The target is a CRM domain-containing protein: MIKQANIQLGKNGITENFIKTLQDHFKNHGSVRISVLKSAGHDKSKVKEYTNEIIDKLGKRYTAKAIGFVIVIKKWRKNVR

The starting antibody Fv, numbered sequentially along each chain: VH: QVQLVQSGAEVKKPGASVKVSCKASGYTFTNVYMHWVRQAPGQGLEWMGRIDIGNDYTKYAPRLQDRVTMTRDTSTSTVYMELSSLRSEDTAVYYCARIEHYRSNDLPYWGQGTTVTVSS VL: DVVMTQSPLSLPVTLGQPASISCKSSQSLKKIDGTIALNWFQQRPGQSPRRLIYEGSNRDSGVPDRFSGSGSGTDFTLKISRVEAEDVGVYYCMQYVGTISTFGQGTRLEIK

Predicted complex (target, then binder):
Amino acid sequence: MIKQANIQLGKNGITENFIKTLQDHFKNHGSVRISVLKSAGHDKSKVKEYTNEIIDKLGKRYTAKAIGFVIVIKKWRKNVR
Amino acid sequence: QVQLVQSGAEVKKPGASVKVSCKASGYTFTNVYMHWVRQAPGQGLEWMGRIDIGNDYTKYAPRLQDRVTMTRDTSTSTVYMELSSLRSEDTAVYYCARIEHYRSNDLPYWGQGTTVTVSS
Amino acid sequence: DVVMTQSPLSLPVTLGQPASISCKSSQSLKKIDGTIALNWFQQRPGQSPRRLIYEGSNRDSGVPDRFSGSGSGTDFTLKISRVEAEDVGVYYCMQYVGTISTFGQGTRLEIK
């Protein structure tokens, strides 16, 4: 059974600790669902910004899709980009 | 043939704006970054910013952030860079470029460059 | 911002001799998936830059095997095993580890 982890992105934004938390979840999950809280910015441009920043830090084995204020990140075994 | 074709040279007065186009003639125009880089006469390369062609997200060099805008038109496979409030130090050759390697959509080429001259 | 420092800035070389160009970054260029976010570009006189090496050590198609890139972390080297006349130009390293990218100052290679 493949489980999706759920985490929140708050007012501190994309910190090293946030990225570390994301990495830790990918040790046991194939995907992570990120809820962008009001305190992190409540518009589509901030969600795009966070999505791109996360993917730049993660690398080519990850893909992201933003739906509203939720970002879904998937990890792949090989470069997909 | 050249995969990234830029618009022609421009001569501008200080305070004006310039908009340079870069047309890609490749397979897939989405899911990649397009970068803009400039080179003043006799100088090195300066990264200006990039645009994610897939979702229109941009990131600009801090020095230029208040004057540069990058856009794209997926229907014409064209990206644009506009620089406003031109100064003499903006005289340079402006390049569009693919930087990152991509598994199936890799175009390791730079555009031919667009000379922008800002003079009074 | 990640500062990229190249040395030497000017590199006169005798034809057929090796050349080595150093690039040092103020931060690690290793992405989380292990990818090295460092490219080398060549700019021949009067031409647009050309990507030679991507992701630290991978040669692009059509780049002669006398060019090689190596290094990890913050220290990177571009080597030309035997310099040819067509190698004259300026060489740049560039990092793209995060959302802001930066170039080294450039190394001008000349035949002496």

Every structure and change in binding described here is a prediction, not a measurement.

Problem: What does swapping light-chain glutamate 55 to leucine, in CDR-L2, do?

Solution: Predicted affinity decreases, and the starting design remains the baseline. An acid gives way to a hydrophobic side chain, but neither design is placed reliably on the target, so contacts cannot explain the result.

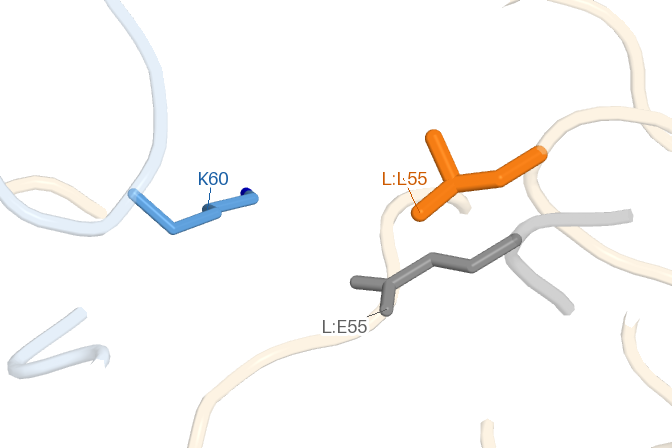
Light-chain glutamate 55 to leucine near target Lys60, with the old side chain gray, the new one orange and the target's residues blue. Dashes in these pictures mark polar contacts in a single prediction; the discussion ignores those that don't recur across predictions.

Problem: How does light-chain lysine 31 to tyrosine, in CDR-L1, fare?

Solution: This candidate comes out behind in the prediction. A flexible, positive side chain becomes an aromatic one, and the binding mode stays uncertain.

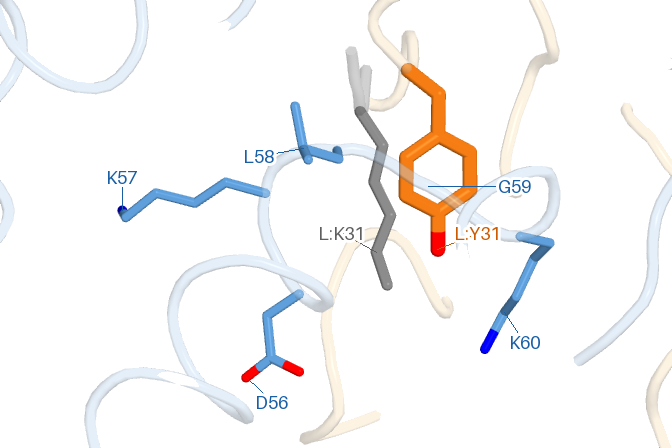
Light-chain lysine 31 to tyrosine, with target residues Asp56 through Lys60.

Problem: What about light-chain aspartate 33 to tyrosine, in the same loop?

Solution: Predicted affinity decreases again. The swap removes a negative charge and adds bulk, but there is no dependable structure to interpret.

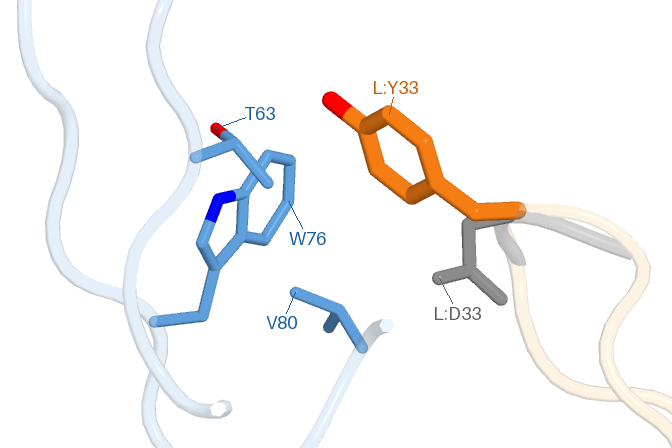
Light-chain aspartate 33 to tyrosine, overlaid near target Thr63, Trp76 and Val80.

Problem: What follows from heavy-chain histidine 101 to glycine, in CDR-H3?

Solution: The prediction puts it behind the baseline. Glycine removes the ring and frees the backbone, but with the antibody's placement unresolved, the cause is unclear.

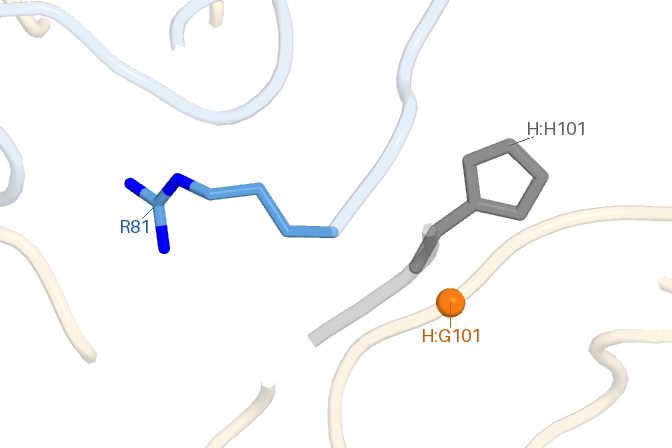
Heavy-chain histidine 101 to glycine, overlaid near target Arg81.

Problem: Does light-chain isoleucine 32 to valine, in CDR-L1, help or hurt?

Solution: Predicted affinity increases, and this candidate becomes the baseline. The antibody now has a well-defined position, with light-chain Val32 resting against target Gln23, Lys57 and Leu58 and forming a backbone-to-backbone hydrogen bond with Lys57. The shorter side chain may fit more easily against these helices.

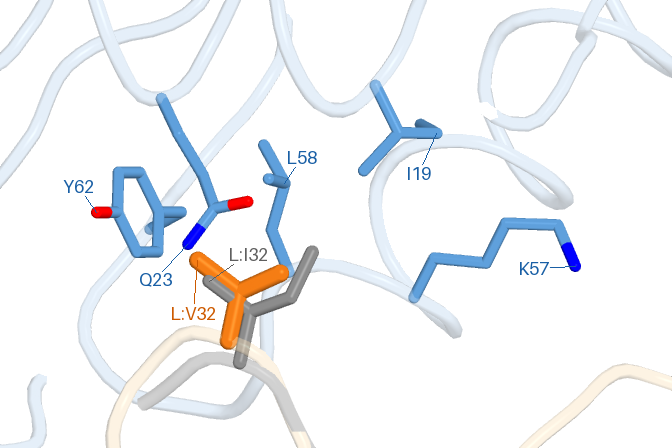
Light-chain isoleucine 32 to valine, among target Ile19, Gln23, Lys57, Leu58 and Tyr62.

Problem: What is the effect of heavy-chain isoleucine 99 to glycine, in CDR-H3?

Solution: It comes out ahead in the prediction and is kept. Neither residue touches the target consistently, so glycine probably acts by letting the loop resettle. Heavy-chain Tyr102 gains contact with target Thr63 and a hydrogen bond to the Ala64 backbone, and heavy-chain Arg103 reaches target Ile55. In exchange, heavy-chain His101 loses a backbone hydrogen bond to target Lys60, and light-chain Asp33 leaves target Arg61.

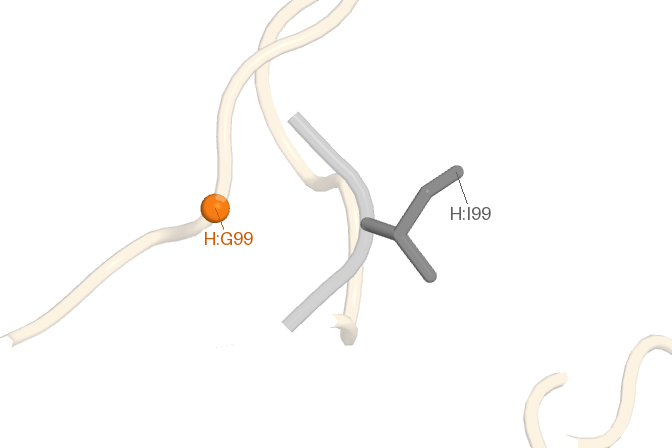
Heavy-chain isoleucine 99 to glycine, overlaid, with no target residue close enough to draw.

Problem: Where does heavy-chain asparagine 55 to methionine, in CDR-H2, rank?

Solution: Predicted affinity increases, so the swap joins the baseline. Methionine keeps the packing and backbone hydrogen bond with target Lys48, gives up a hydrogen bond to Asn52 and adds contact with Thr51. Extra nonpolar contact along this helix may outweigh the lost bond, even as light-chain Thr99 moves off target Asp56.

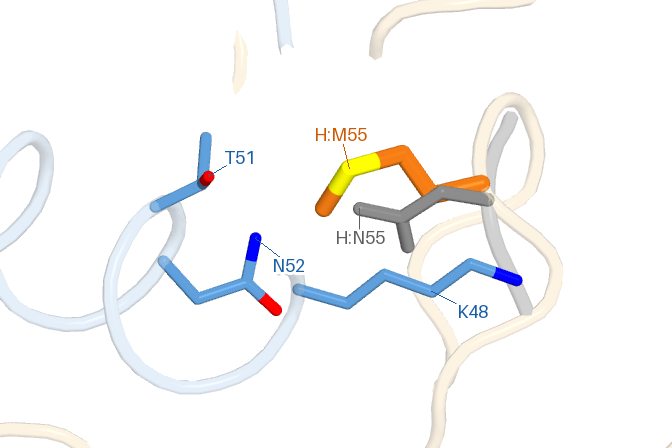
Heavy-chain asparagine 55 to methionine, beside target Lys48, Thr51 and Asn52.

Problem: What happens when heavy-chain glutamate 100 to tryptophan accompanies heavy-chain tyrosine 102 to serine, both in CDR-H3?

Solution: Predicted affinity decreases sharply. In the baseline, Glu100 forms a salt bridge with target Arg81, while Tyr102 lies against target Ile55, Thr63 and Val80 and hydrogen-bonds to the backbones of Ala64 and Val80. The candidate has no reliable placement, and either swap could be responsible.

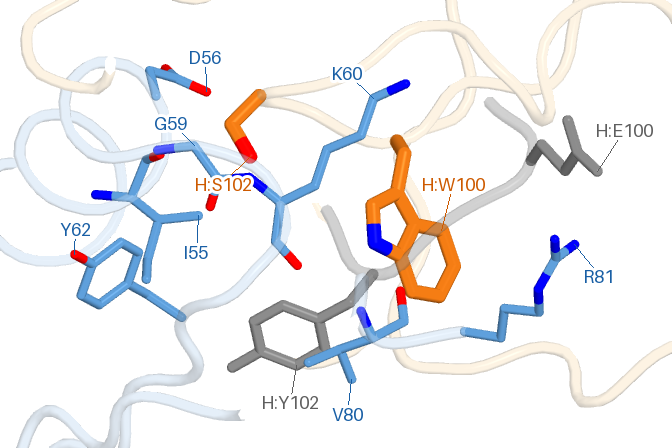
Heavy-chain glutamate 100 to tryptophan and tyrosine 102 to serine, overlaid near target Ile55, Lys60, Val80 and Arg81.

Problem: How does heavy-chain histidine 101 to arginine compare with the baseline?

Solution: It falls far behind in the prediction. Histidine sits against target Lys60 and Arg81, whereas arginine only grazes Ile55 and Ala64. Contacts form elsewhere, but heavy-chain Tyr33 and Asn105 lose their hydrogen bonds to target Asp56. A long, positive side chain may suit those basic neighbours poorly and shift the interface.

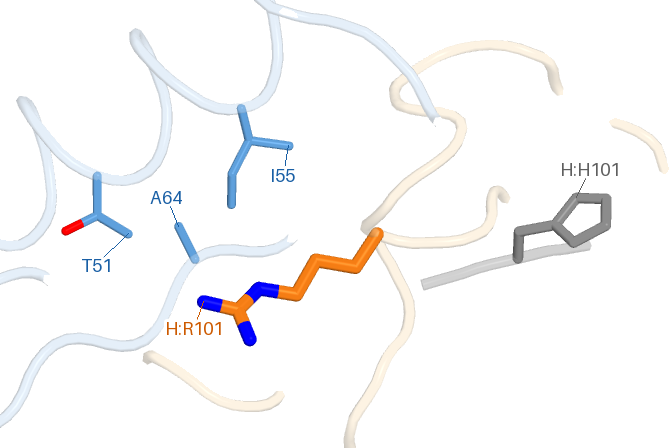
Heavy-chain histidine 101 to arginine, overlaid near target Thr51, Ile55 and Ala64.

Problem: What about heavy-chain histidine 101 to glutamine with heavy-chain tyrosine 102 to isoleucine?

Solution: Predicted affinity decreases. Gln101 makes no lasting contact, and Ile102 retains only the packing against target Val80. Both positions lose contacts, so the blame cannot be divided.

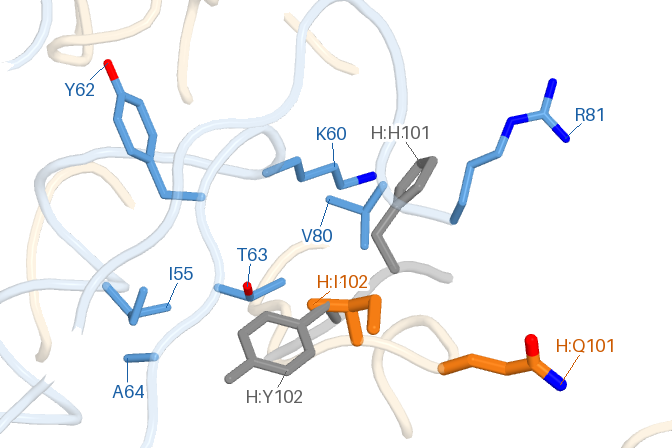
Heavy-chain histidine 101 to glutamine and tyrosine 102 to isoleucine, near target Ile55, Lys60, Thr63, Val80 and Arg81.

Problem: What does heavy-chain arginine 50 to histidine, in CDR-H2, do?

Solution: There is a large decrease in predicted affinity. Arg50 forms a salt bridge with target Asp56, and without it the antibody's position becomes uncertain. Histidine, shorter and mostly neutral, probably cannot supply that pairing.

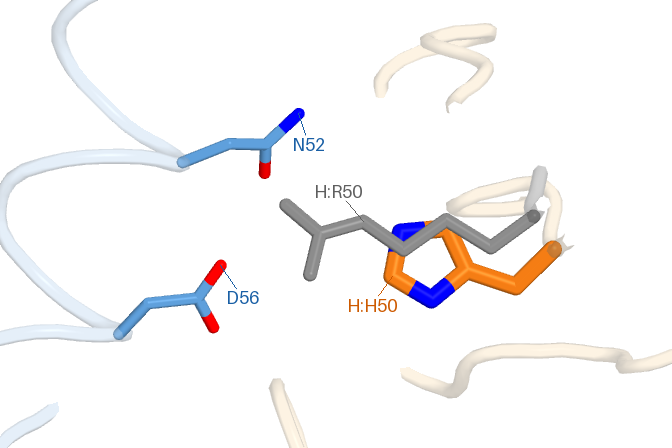
Heavy-chain arginine 50 to histidine, with target Asn52 and Asp56.

Problem: How does heavy-chain asparagine 105 to aspartate, in CDR-H3, fare?

Solution: The candidate comes out behind in the prediction. Asparagine hydrogen-bonds to target Asp56, whereas the similarly shaped aspartate puts a negative charge beside that acid. Repulsion is the likely cost.

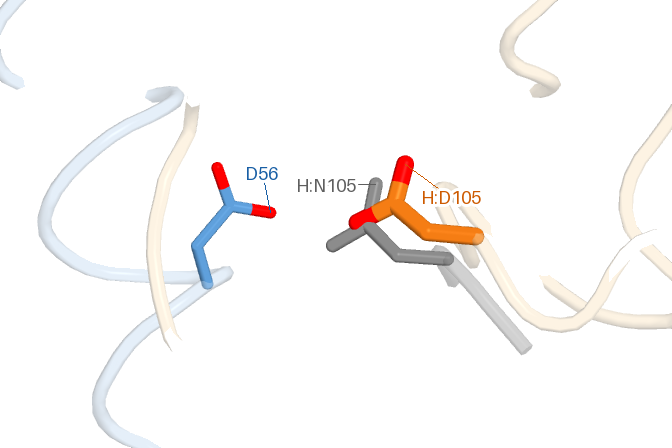
Heavy-chain asparagine 105 to aspartate, beside target Asp56.

Problem: What results from heavy-chain histidine 101 to tyrosine plus heavy-chain tyrosine 102 to glutamine?

Solution: Predicted affinity is about level, and the baseline stays. Tyr101 keeps contact with target Lys60 and Arg81 and adds Asn79. Gln102 loses target Ile55, Thr63 and Ala64, but holds Val80 and hydrogen-bonds to the Arg81 backbone. Gains and losses may cancel.

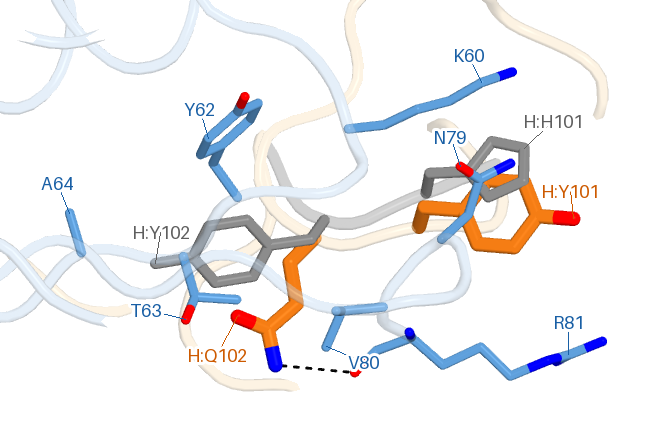
Heavy-chain histidine 101 to tyrosine and tyrosine 102 to glutamine, near target Lys60, Asn79, Val80 and Arg81.

Problem: Where does heavy-chain tyrosine 102 to phenylalanine rank when paired with light-chain threonine 99 to proline, in CDR-L3?

Solution: The prediction places the pair behind. Lacking a hydroxyl, Phe102 loses the hydrogen bond to target Ala64, and it also leaves Ile55. Pro99 gives up threonine's contact with target Glu53 and only brushes Asp56. Either swap may contribute.

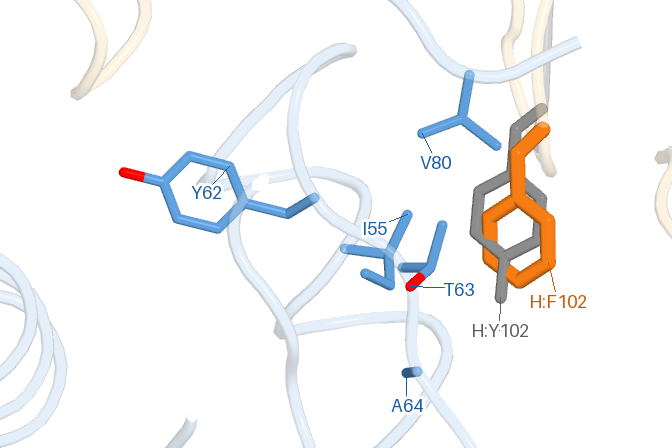
Heavy-chain tyrosine 102 to phenylalanine, among target Ile55, Tyr62, Thr63, Ala64 and Val80.

Problem: What does heavy-chain tyrosine 102 to leucine do alone?

Solution: Predicted affinity decreases. Tyrosine's packing and hydrogen bonds give way to a glancing touch on target Arg81, suggesting that hydrophobicity alone is not enough here.

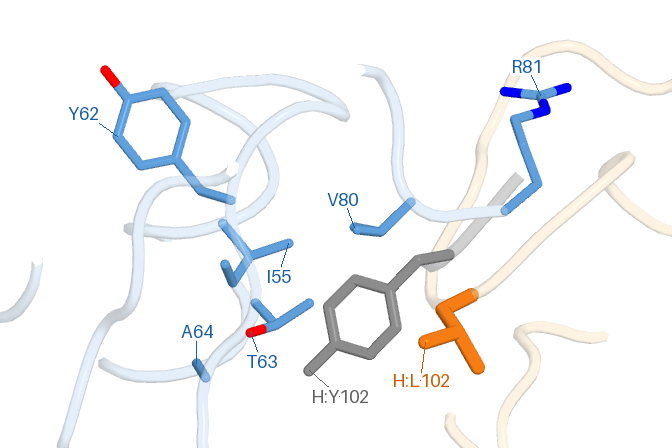
Heavy-chain tyrosine 102 to leucine, near target Ile55, Thr63, Ala64, Val80 and Arg81.

Problem: Does heavy-chain arginine 50 to glutamine help or hurt?

Solution: It comes out far behind in the prediction, and no dependable binding mode remains. Glutamine can hydrogen-bond but is uncharged, which supports the idea that the salt bridge to target Asp56 matters.

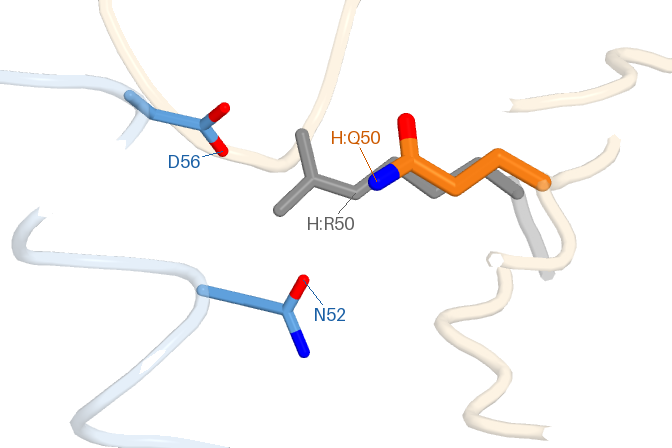
Heavy-chain arginine 50 to glutamine, with target Asn52 and Asp56.

Problem: What happens with heavy-chain histidine 101 to glycine and heavy-chain asparagine 105 to arginine together?

Solution: Predicted affinity increases, and both swaps enter the baseline. Arg105 presses against target Asp56 and replaces a hydrogen bond with a salt bridge. Gly101 gives up histidine's packing and merely skims target Val80 and Arg81, while light-chain Asp33 gains contact with target Gly59. The charge pairing is a plausible cause, but neither swap is tested alone on this baseline.

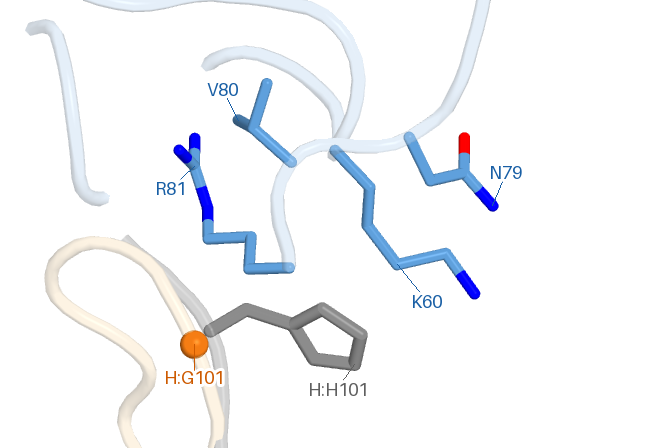
Heavy-chain histidine 101 to glycine, near target Lys60, Asn79, Val80 and Arg81.

Problem: How does heavy-chain arginine 103 to tyrosine, in CDR-H3, fare?

Solution: Predicted affinity decreases steeply. Arg103 lies against target Ile55, whereas the candidate cannot be placed reliably. A rigid ring may not fit where the flexible chain does.

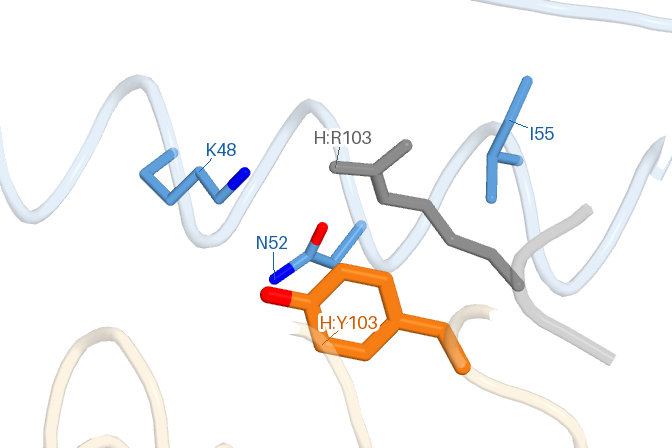
Heavy-chain arginine 103 to tyrosine, near target Lys48, Asn52 and Ile55.

The best candidate overall comes out far ahead of the start in the prediction and has a confidently modelled interface. It carries light-chain Val32 and heavy-chain Met55, Gly99, Gly101 and Arg105: VH: QVQLVQSGAEVKKPGASVKVSCKASGYTFTNVYMHWVRQAPGQGLEWMGRIDIGMDYTKYAPRLQDRVTMTRDTSTSTVYMELSSLRSEDTAVYYCARGEGYRSRDLPYWGQGTTVTVSS VL: DVVMTQSPLSLPVTLGQPASISCKSSQSLKKVDGTIALNWFQQRPGQSPRRLIYEGSNRDSGVPDRFSGSGSGTDFTLKISRVEAEDVGVYYCMQYVGTISTFGQGTRLEIK

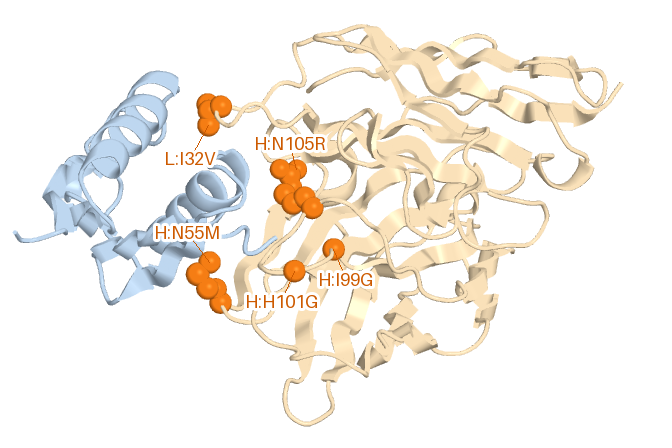
The whole final complex, with the target pale blue, the binder pale orange and side chains that differ from the start as orange spheres.

The predictions favor surrounding target Asp56 with positive charges and hydrogen-bond donors, here heavy-chain Arg50, Arg105 and Tyr33. Along the same helix, they favor long, flexible side chains: heavy-chain Met55 against target Lys48 and Thr51, and heavy-chain Arg103 against target Ile55. Heavy-chain Tyr102 offers a ring for packing and a hydroxyl for the target's Ala64 backbone, apparently helped by heavy-chain Gly99.

On the light chain, the predictions favor a small hydrophobic Val32 against target Ile19 and Gln23. They also favor keeping light-chain Lys31 and Asp33, which hydrogen-bond to the target's backbone in the final model, and light-chain Glu55, which pairs with target Lys60.

On the heavy chain, they argue against histidine or glutamine at 50, arginine at 101, leucine at 102, tyrosine at 103 and aspartate at 105. Heavy-chain Gly101 is best judged in context, since it falls behind alone in the starting design yet belongs to the candidate with the highest predicted affinity.